# Exploring antibody changes against a Chryseobacterium transposase domain

The target is a transposase IS200-like domain-containing protein from Chryseobacterium.

Target sequence, whose residues carry no prefix: MKKNIYPLEAECFYHIFNRGINSQKIFFNDRNYHYFIKLMESKLSSVVNIYAYCLLQNHFHILVKIKSEKEIRLIFPHKDTIEVSKIISQQFSNMFSSYTQAINKQLRKNRKII

Starting antibody Fv, with heavy (H:) and light (L:) chains each numbered sequentially: VH: EVQLVQSGAEVKKPGASVKVSCKASGYTFTKHVIYWVRQAPGQGLEWIGEIYPRSGGTNFNEKFKSRATLTVDTSTSTAYLELSSLRSEDTAVYYCAREGLPDYWGQGTLVTVSS VL: DIQMTQSPSSLSASVGDRVTITCKASQNIVNLRAWFQQKPGKAPKGLIRSIDTLASGVPSRFSGSGSGTDFTLTISSLQPEDFATYYCQQEDALTTTFGQGTKVEIK

Computed backbone of the complex, before any changes:
Amino acid sequence: MKKNIYPLEAECFYHIFNRGINSQKIFFNDRNYHYFIKLMESKLSSVVNIYAYCLLQNHFHILVKIKSEKEIRLIFPHKDTIEVSKIISQQFSNMFSSYTQAINKQLRKNRKII
Amino acid sequence: EVQLVQSGAEVKKPGASVKVSCKASGYTFTKHVIYWVRQAPGQGLEWIGEIYPRSGGTNFNEKFKSRATLTVDTSTSTAYLELSSLRSEDTAVYYCAREGLPDYWGQGTLVTVSS
Amino acid sequence: DIQMTQSPSSLSASVGDRVTITCKASQNIVNLRAWFQQKPGKAPKGLIRSIDTLASGVPSRFSGSGSGTDFTLTISSLQPEDFATYYCQQEDALTTTFGQGTKVEIK
């Protein structure tokens, strides 16, 4: 049985949110919120226009419209053999991975002090 | 068009303070991080710190944390770096930059510390 | 914290050459935030963001790649206007780190 994964398509609107979190915090302080916003600008804005976002202590909601294929090809001119949908999903993956690694480093540092 | 215009060159004596301004235009000032970088003559780029204009929150390079103050005035869309207890090794060009897609940089402010 | 070491510290090349500049992190990073170009007497200019994202108005002869600890900036065909010093930049949630720079000289 094949799992259906819907690719993020150019010029479509998407509501991106965190699911299935068992009430664990995503944001522990103001710097965490600011870093997440920083990553949205640096990682996502290359492939989306961000229309709205809501960052809550234990989940988030982001409303985006994916940029046109033409725009994405101009931004990533050396990825001409890679499907645009994969370029898009990689930017989201890179953002969330970057945030997760930063938070994990922060939590290890705090536990070491305690 | 996004622009960051910095205050003019400063000459200071050791032990003094300097305050560099960075006036932003062409975008919504509160939506983007401002960071500060310096470059001593013939040297590379050194990050000083950053400020989030929406909250006033800051992060610093530990090297500068005890001597640097970052502030903003949202009514004038201006960011400020103040560096105290100046030494000769603080002689550098000081840049402000707006984080984003893309980054925009101010023209730089030369601060010379000499007796 | 993470240190970024660039190599080479300087190089000379001819117009048309392929130039590769490397940036090595002291530990694994998911993302190299940016590559900057700086000409003498000028503010830095962003070339590449997030390892491989080309900034607006930057010629496609510039490209970025890498993962883990090893990242590269490549100029596929060096032009006279590419004489400059190049810096990589990493950031985490609290701090940012620049490499020490690579000076590119045109023969």
């Amino acid at each position: 049985m094949k799992k259906n994964i819907y690719p993020l398509e150019a010029e479509c609107f998407y509501h991106i949110f965190n699911r299935g979190i068992n009430s664990q915090k995503i944001f522990f302080n103001d710097r965490n919120y600011h870093y997440f916003i920083k990553l949205m600008e640096s990682k996502l804005s290359s492939v989306v226009n961000i229309y709205a976002y809501c960052l809550l202590q234990n989940h988030f909601h982001i409303l985006v419209k994916i940029k046109s294929e033409k725009e994405i090809r101009l931004i990533f001119p050396h990825k001409d053999t890679i499907e645009v949908s994969k370029i898009i999903s990689q930017q989201f993956s890179n953002m969330f991975s970057s945030y997760t690694q930063a938070i994990n480093k922060q939590l290890r540092k705090n536990r070491k002090i305690i | 068009e996004v622009q960051l215009v910095q205050s003019g060159a400063e000459v200071k004596k050791p032990g003094a303070s300097v305050k560099v301004s960075c006036k932003a235009s062409g975008y919504t000032f509160t939506k983007h991080v401002i960071y500060w970088v310096r470059q001593a003559p013939g040297q590379g780029l050194e990050w000083i710190g950053e400020i989030y204009p929406r909250s006033g929150g800051t992060n610093f390079n530990e090297k500068f944390k005890s001597r640097a103050t970052l502030t903003v005035d949202t009514s004038t869309s201006t960011a400020y770096l103040e560096l105290s207890s100046l030494r000769s090794e603080d002689t550098a060009v000081y840049y402000c930059a707006r984080e984003g897609l893309p980054d925009y940089w101010g023209q730089g402010t030369l601060v010379t510390v000499s007796s | 914290d993470i240190q970024m070491t660039q190599s080479p510290s300087s190089l000379s090349a001819s117009v048309g050459d392929r130039v590769t500049i490397t940036c090595k992190a002291s530990q694994n990073i998911v993302n190299l935030r940016a590559w900057f170009q700086q000409k003498p007497g000028k503010a830095p200019k962003g070339l590449i963001r997030s390892i491989d994202t080309l900034a607006s108005g930057v010629p496609s002869r510039f490209s970025g790649s890498g993962s883990g600890t090893d990242f590269t900036l490549t100029i596929s065909s060096l032009q006279p206007e590419d004489f400059a010093t190049y810096y990589c930049q990493q950031e985490d949630a609290l701090t940012t780190t620049f490499g020490q720079g690579t000076k590119v000289e045109i023969k």

Every structure and binding outcome here comes from computational prediction, not measurement.

## Round 1: H:Y52V and L:D52I

H:Y52 in CDR-H2 rests against H34, and L:D52 in CDR-L2 forms a salt bridge with K79. What should valine and isoleucine here do to target engagement?

Probably weaken it greatly. No reliable pose emerges, so the starting design remains the reference. Losing an aromatic contact, a charge pair or both could be responsible.

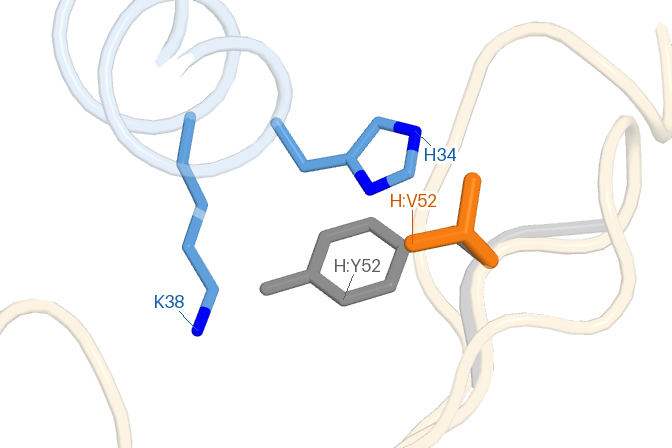
H:Y52V laid onto the reference pose near H34 and K38, with the old side chain gray, the new one orange and target residues blue. Here and below, any dashes link polar atoms that lie close in one sampled model; the text follows the consensus of the predictions, so the two can differ.

## Round 2: H:K31R and L:A93M

H:K31 in CDR-H1 has no lasting target contact, while L:A93 in CDR-L3 touches Y35. Is binding preserved, improved or reduced with arginine and methionine?

Improved, the prediction says, and this becomes the reference. H:R31 only grazes I50 and Y51, but L:M93 reaches R31, N32, Y35 and A102. Its long, flexible side chain plausibly fills space between two target helices, though the changes are not tested separately.

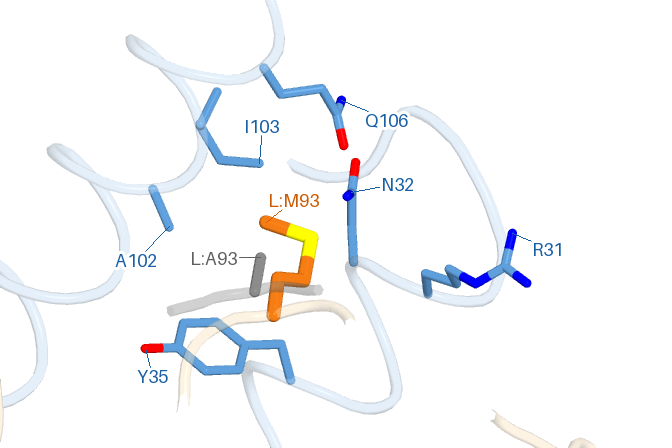
L:A93M among R31, N32, Y35, A102, I103 and Q106.

## Round 3: H:Y52I and H:G100K

H:Y52 now lies against H34 and K38, and H:G100 in CDR-H3 brushes E41. How do isoleucine and lysine affect the bound state?

The model destabilises it, and both are dropped. H:I52 keeps only H34, and H:K100 meets E41 without a salt bridge. The H:S55 hydrogen bond to H34 and the H:L101 contact with S46 disappear, suggesting that the loops sit less well.

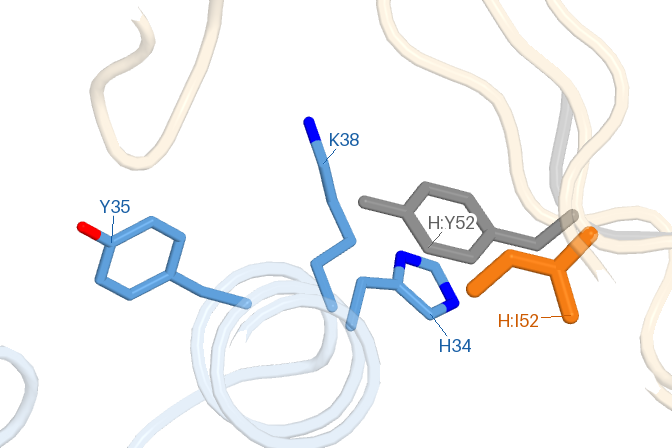
H:Y52I beside H34, Y35 and K38.

## Round 4: L:D92F and L:M93V

In CDR-L3, L:D92 skims Y35, while L:M93 spans R31, N32, Y35 and A102. With phenylalanine and valine, is binding tightened or loosened?

Greatly loosened, by the look of the prediction, which yields no trustworthy pose. The reference stays. Valine lacks methionine's reach, and phenylalanine replaces a charge with bulk, so either could be at fault.

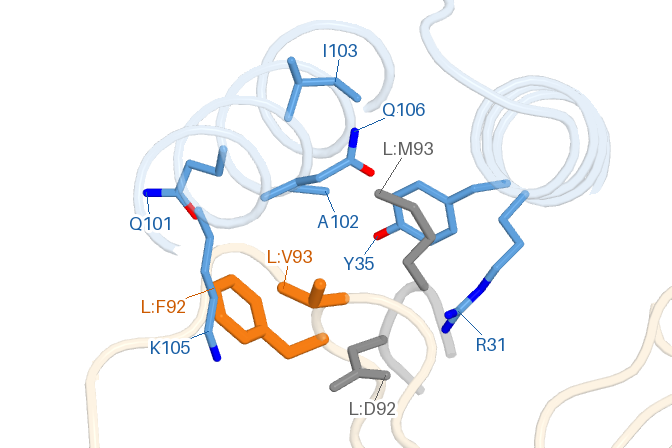
L:M93V and L:D92F near R31, Y35, A102, K105 and Q106.

## Round 5: H:L101F and L:L94P

H:L101 in CDR-H3 contacts S46, and L:L94 in CDR-L3 leans on R31. Do phenylalanine and proline favour binding or disfavour it?

They are predicted to disfavour it and are discarded. H:F101 adds S45 and I75, L:P94 still meets R31, and L:M93 trades N32 for Q106. These contacts do not explain the decline, although proline may constrain the loop awkwardly.

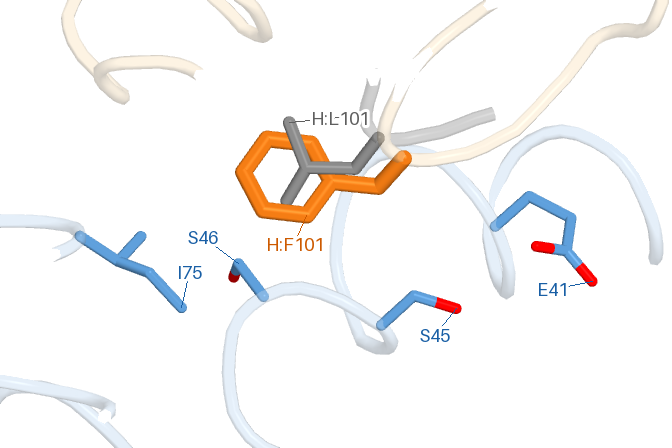
H:L101F near E41, S45, S46 and I75.

## Round 6: H:Y52Q and L:L94E

H:Y52 touches H34 and K38, and L:L94 touches R31. What follows for engagement if they become glutamine and glutamate?

Probably little change, so the reference stands. H:Q52 retains H34, while L:E94 only grazes R31 and K109, forming no salt bridge. Neither the ring nor the leucine appears indispensable.

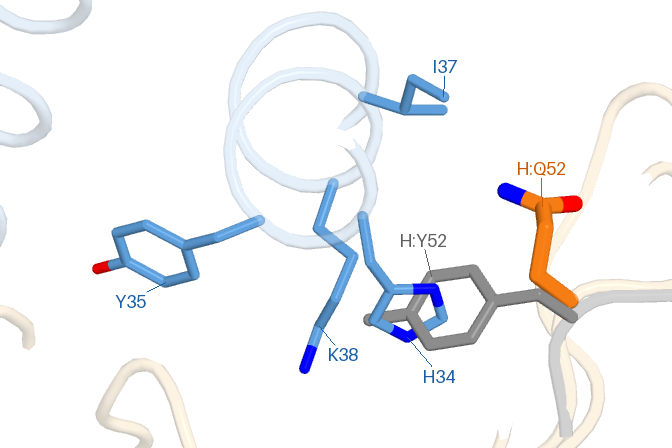
H:Y52Q beside H34, Y35, I37 and K38.

## Round 7: L:E91T

L:E91 in CDR-L3 forms a salt bridge with K38. Does threonine preserve, improve or reduce binding?

Predicted binding is sharply reduced, with no dependable pose, and the glutamate stays. Threonine is shorter and neutral, so this lone change suggests that pairing with K38 anchors the interface.

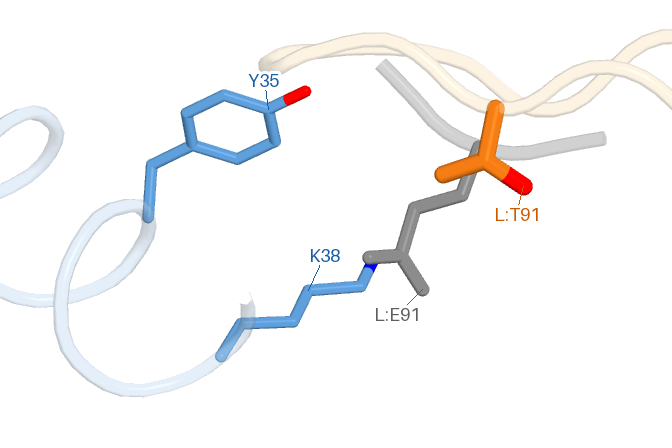
L:E91T near Y35 and K38.

## Round 8: H:E99D and L:T53V

H:E99 in CDR-H3 lies against K38, and L:T53 in CDR-L2 against F76. How would you characterise the bound state with aspartate and valine?

Essentially unaltered in the model, and neither is kept. The shorter H:D99 just reaches K38 and E41, L:V53 adds S46, and H:V33 meets K38. Small losses and gains may cancel.

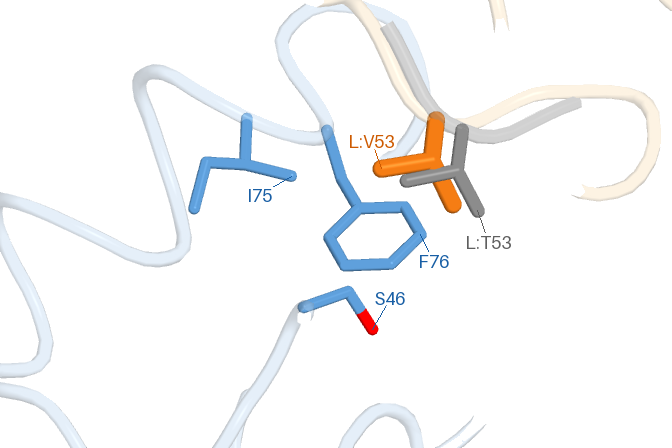
L:T53V beside S46, I75 and F76.

## Round 9: H:R31G

H:R31 lightly touches I50 and Y51 on a target strand. Does removing its side chain tighten or loosen binding?

Seemingly neither, as computed, and arginine remains. Glycine makes no lasting contact, which suggests that round 2 owed its gain mainly to L:M93.

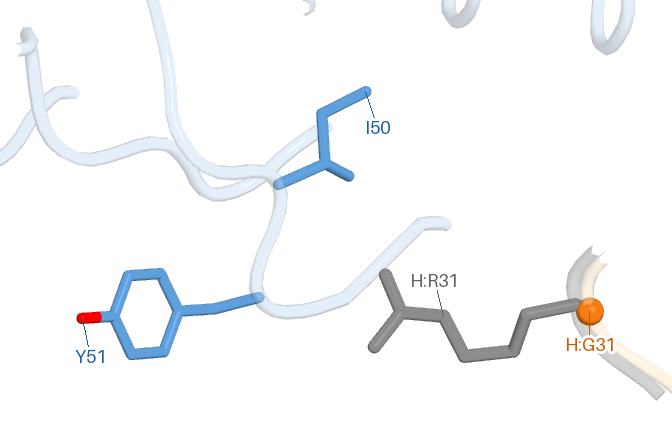
H:R31G near I50 and Y51.

## Round 10: H:S55A and L:L94G

H:S55 in CDR-H2 hydrogen-bonds to H34, and L:L94 rests on R31. Do alanine and glycine favour binding?

The prediction strongly disfavours them, finding no credible pose, and the reference holds. Alanine lacks serine's hydroxyl, while glycine may make CDR-L3 too flexible. Their separate costs are unknown.

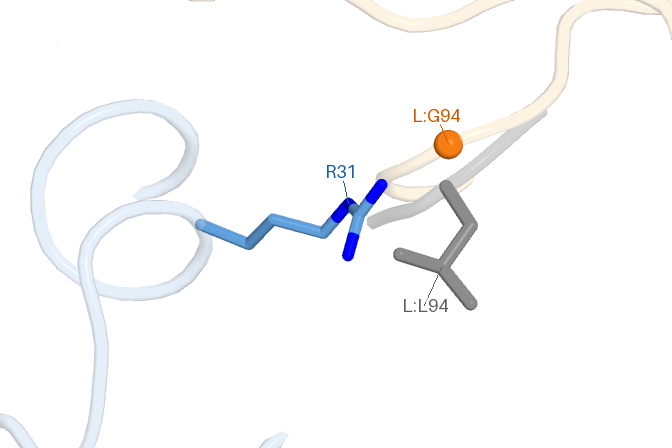
L:L94G laid onto the reference pose near R31.

## Round 11: H:G57Y

H:G57 in CDR-H2 makes glancing contact with H34. What would tyrosine do to engagement?

Probably strengthen it, and this becomes the reference. H:Y57 lies across D30, R31 and H34. A broad ring with a polar tip plausibly suits this charged helical surface, covering what glycine left open.

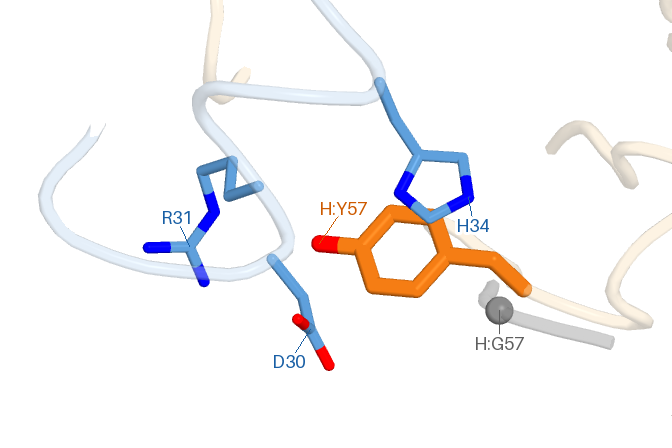
H:G57Y beside D30, R31 and H34.

## Round 12: L:V30D

L:V30 in CDR-L1 sits against S98 and Q101. Is binding preserved, improved or reduced with aspartate?

Preserved, according to the model, so valine stays. L:D30 gains a salt bridge to K43 and a hydrogen bond to S98, but the pose shifts. H:E50 swaps its salt bridge from K38 to R31, and H:R31 and H:Y52 lose hydrogen bonds to the target backbone, perhaps offsetting the gain.

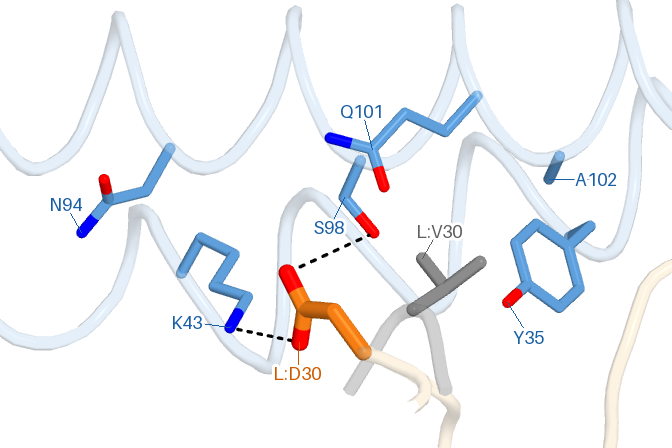
L:V30D near Y35, K43, S98 and Q101.

## Round 13: H:L101F and L:N31D

H:L101 contacts S46, and L:N31 in CDR-L1 hydrogen-bonds to K43. How does the bound state respond to phenylalanine and aspartate?

It is predicted to be about the same, and neither is adopted. H:F101 adds I75 and L:D31 forms a salt bridge with K43, but H:E99 loses K38 and L:S50 loses its hydrogen bond to the S42 backbone. Phenylalanine seems tolerable, casting suspicion on the proline in round 5.

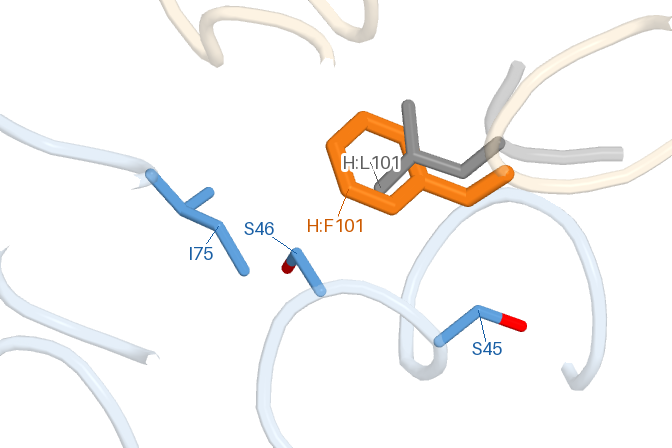
H:L101F near S45, S46 and I75.

## Round 14: H:H32Y and L:T96S

H:H32 in CDR-H1 brushes E41, while L:T96 in CDR-L3 has no regular target partner. Do tyrosine and serine tighten or loosen binding?

Apparently neither in the prediction, leaving the reference in place. H:Y32 meets E41 more fully, L:S96 stays uninvolved, and L:V30 trades Q101 for A102. Covering a carboxylate with a ring may offer little.

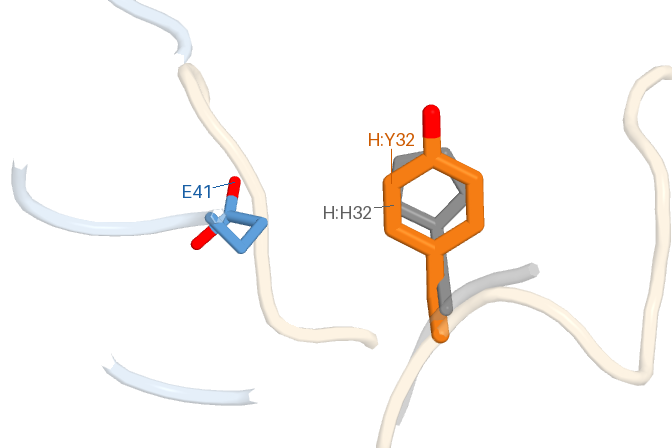
H:H32Y beside E41.

## Round 15: H:V33F and H:E99D

H:V33 in CDR-H1 has no persistent contact in this reference, and H:E99 lies against K38. Do phenylalanine and aspartate favour binding or disfavour it?

They are predicted to favour it, and both are kept. H:F33 settles against H34 and K38, while H:D99 only skims E41. H:Y52 gains I37 and exchanges its hydrogen bond to the H34 backbone for one to Y53, and the H:L101 backbone bonds to E41. Since H:E99D gave no gain within round 8's pair, the ring is the likelier driver, though aspartate may make room for it.

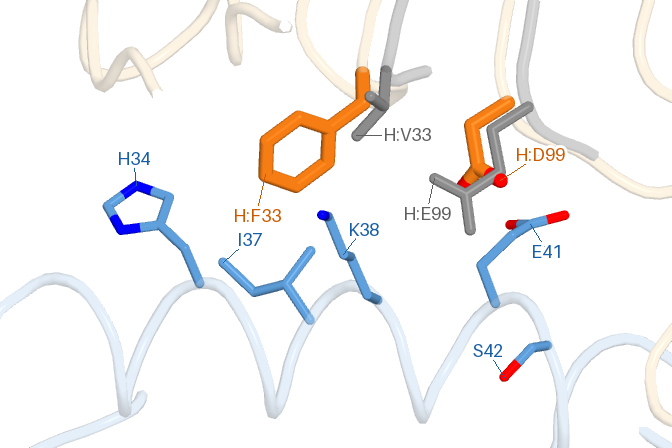
H:V33F and H:E99D near H34, I37, K38, E41 and S42.

## What this target wants from a binder

The best design is round 15's, carrying H:K31R, H:V33F, H:G57Y, H:E99D and L:A93M. Its predicted binding is far better than the start's, with a confidently modelled interface.

Final sequence: VH: EVQLVQSGAEVKKPGASVKVSCKASGYTFTRHFIYWVRQAPGQGLEWIGEIYPRSGYTNFNEKFKSRATLTVDTSTSTAYLELSSLRSEDTAVYYCARDGLPDYWGQGTLVTVSS VL: DIQMTQSPSSLSASVGDRVTITCKASQNIVNLRAWFQQKPGKAPKGLIRSIDTLASGVPSRFSGSGSGTDFTLTISSLQPEDFATYYCQQEDMLTTTFGQGTKVEIK

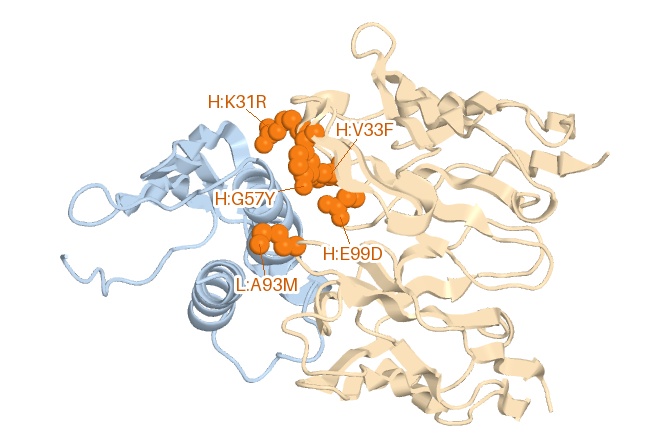
The final complex, with the target pale blue, the binder pale orange and side chains that differ from the start as orange spheres.

The predictions favour acidic partners for K38, supplied by H:E50 and L:E91, with direct evidence for the latter. Around them, they favour larger side chains where small ones leave the helices uncovered: tyrosine at H:57 over D30, R31 and H34, probably phenylalanine at H:33 against H34 and K38, and probably methionine at L:93 between Y35 and A102.

The favoured design also keeps H:S55 bonded to H34, L:N31 bonded to K43 and L:D52 paired with K79, while CDR-L2 and the nearby framework hold I75 through H78. None of these is tested alone.

Extra salt bridges to K43 bring no predicted net gain, and H:31 seems to contribute little. The clearest thing to avoid is losing the L:E91 charge. Paired changes also counsel caution about valine or isoleucine at H:52, shortening L:M93, and glycine or proline at L:94.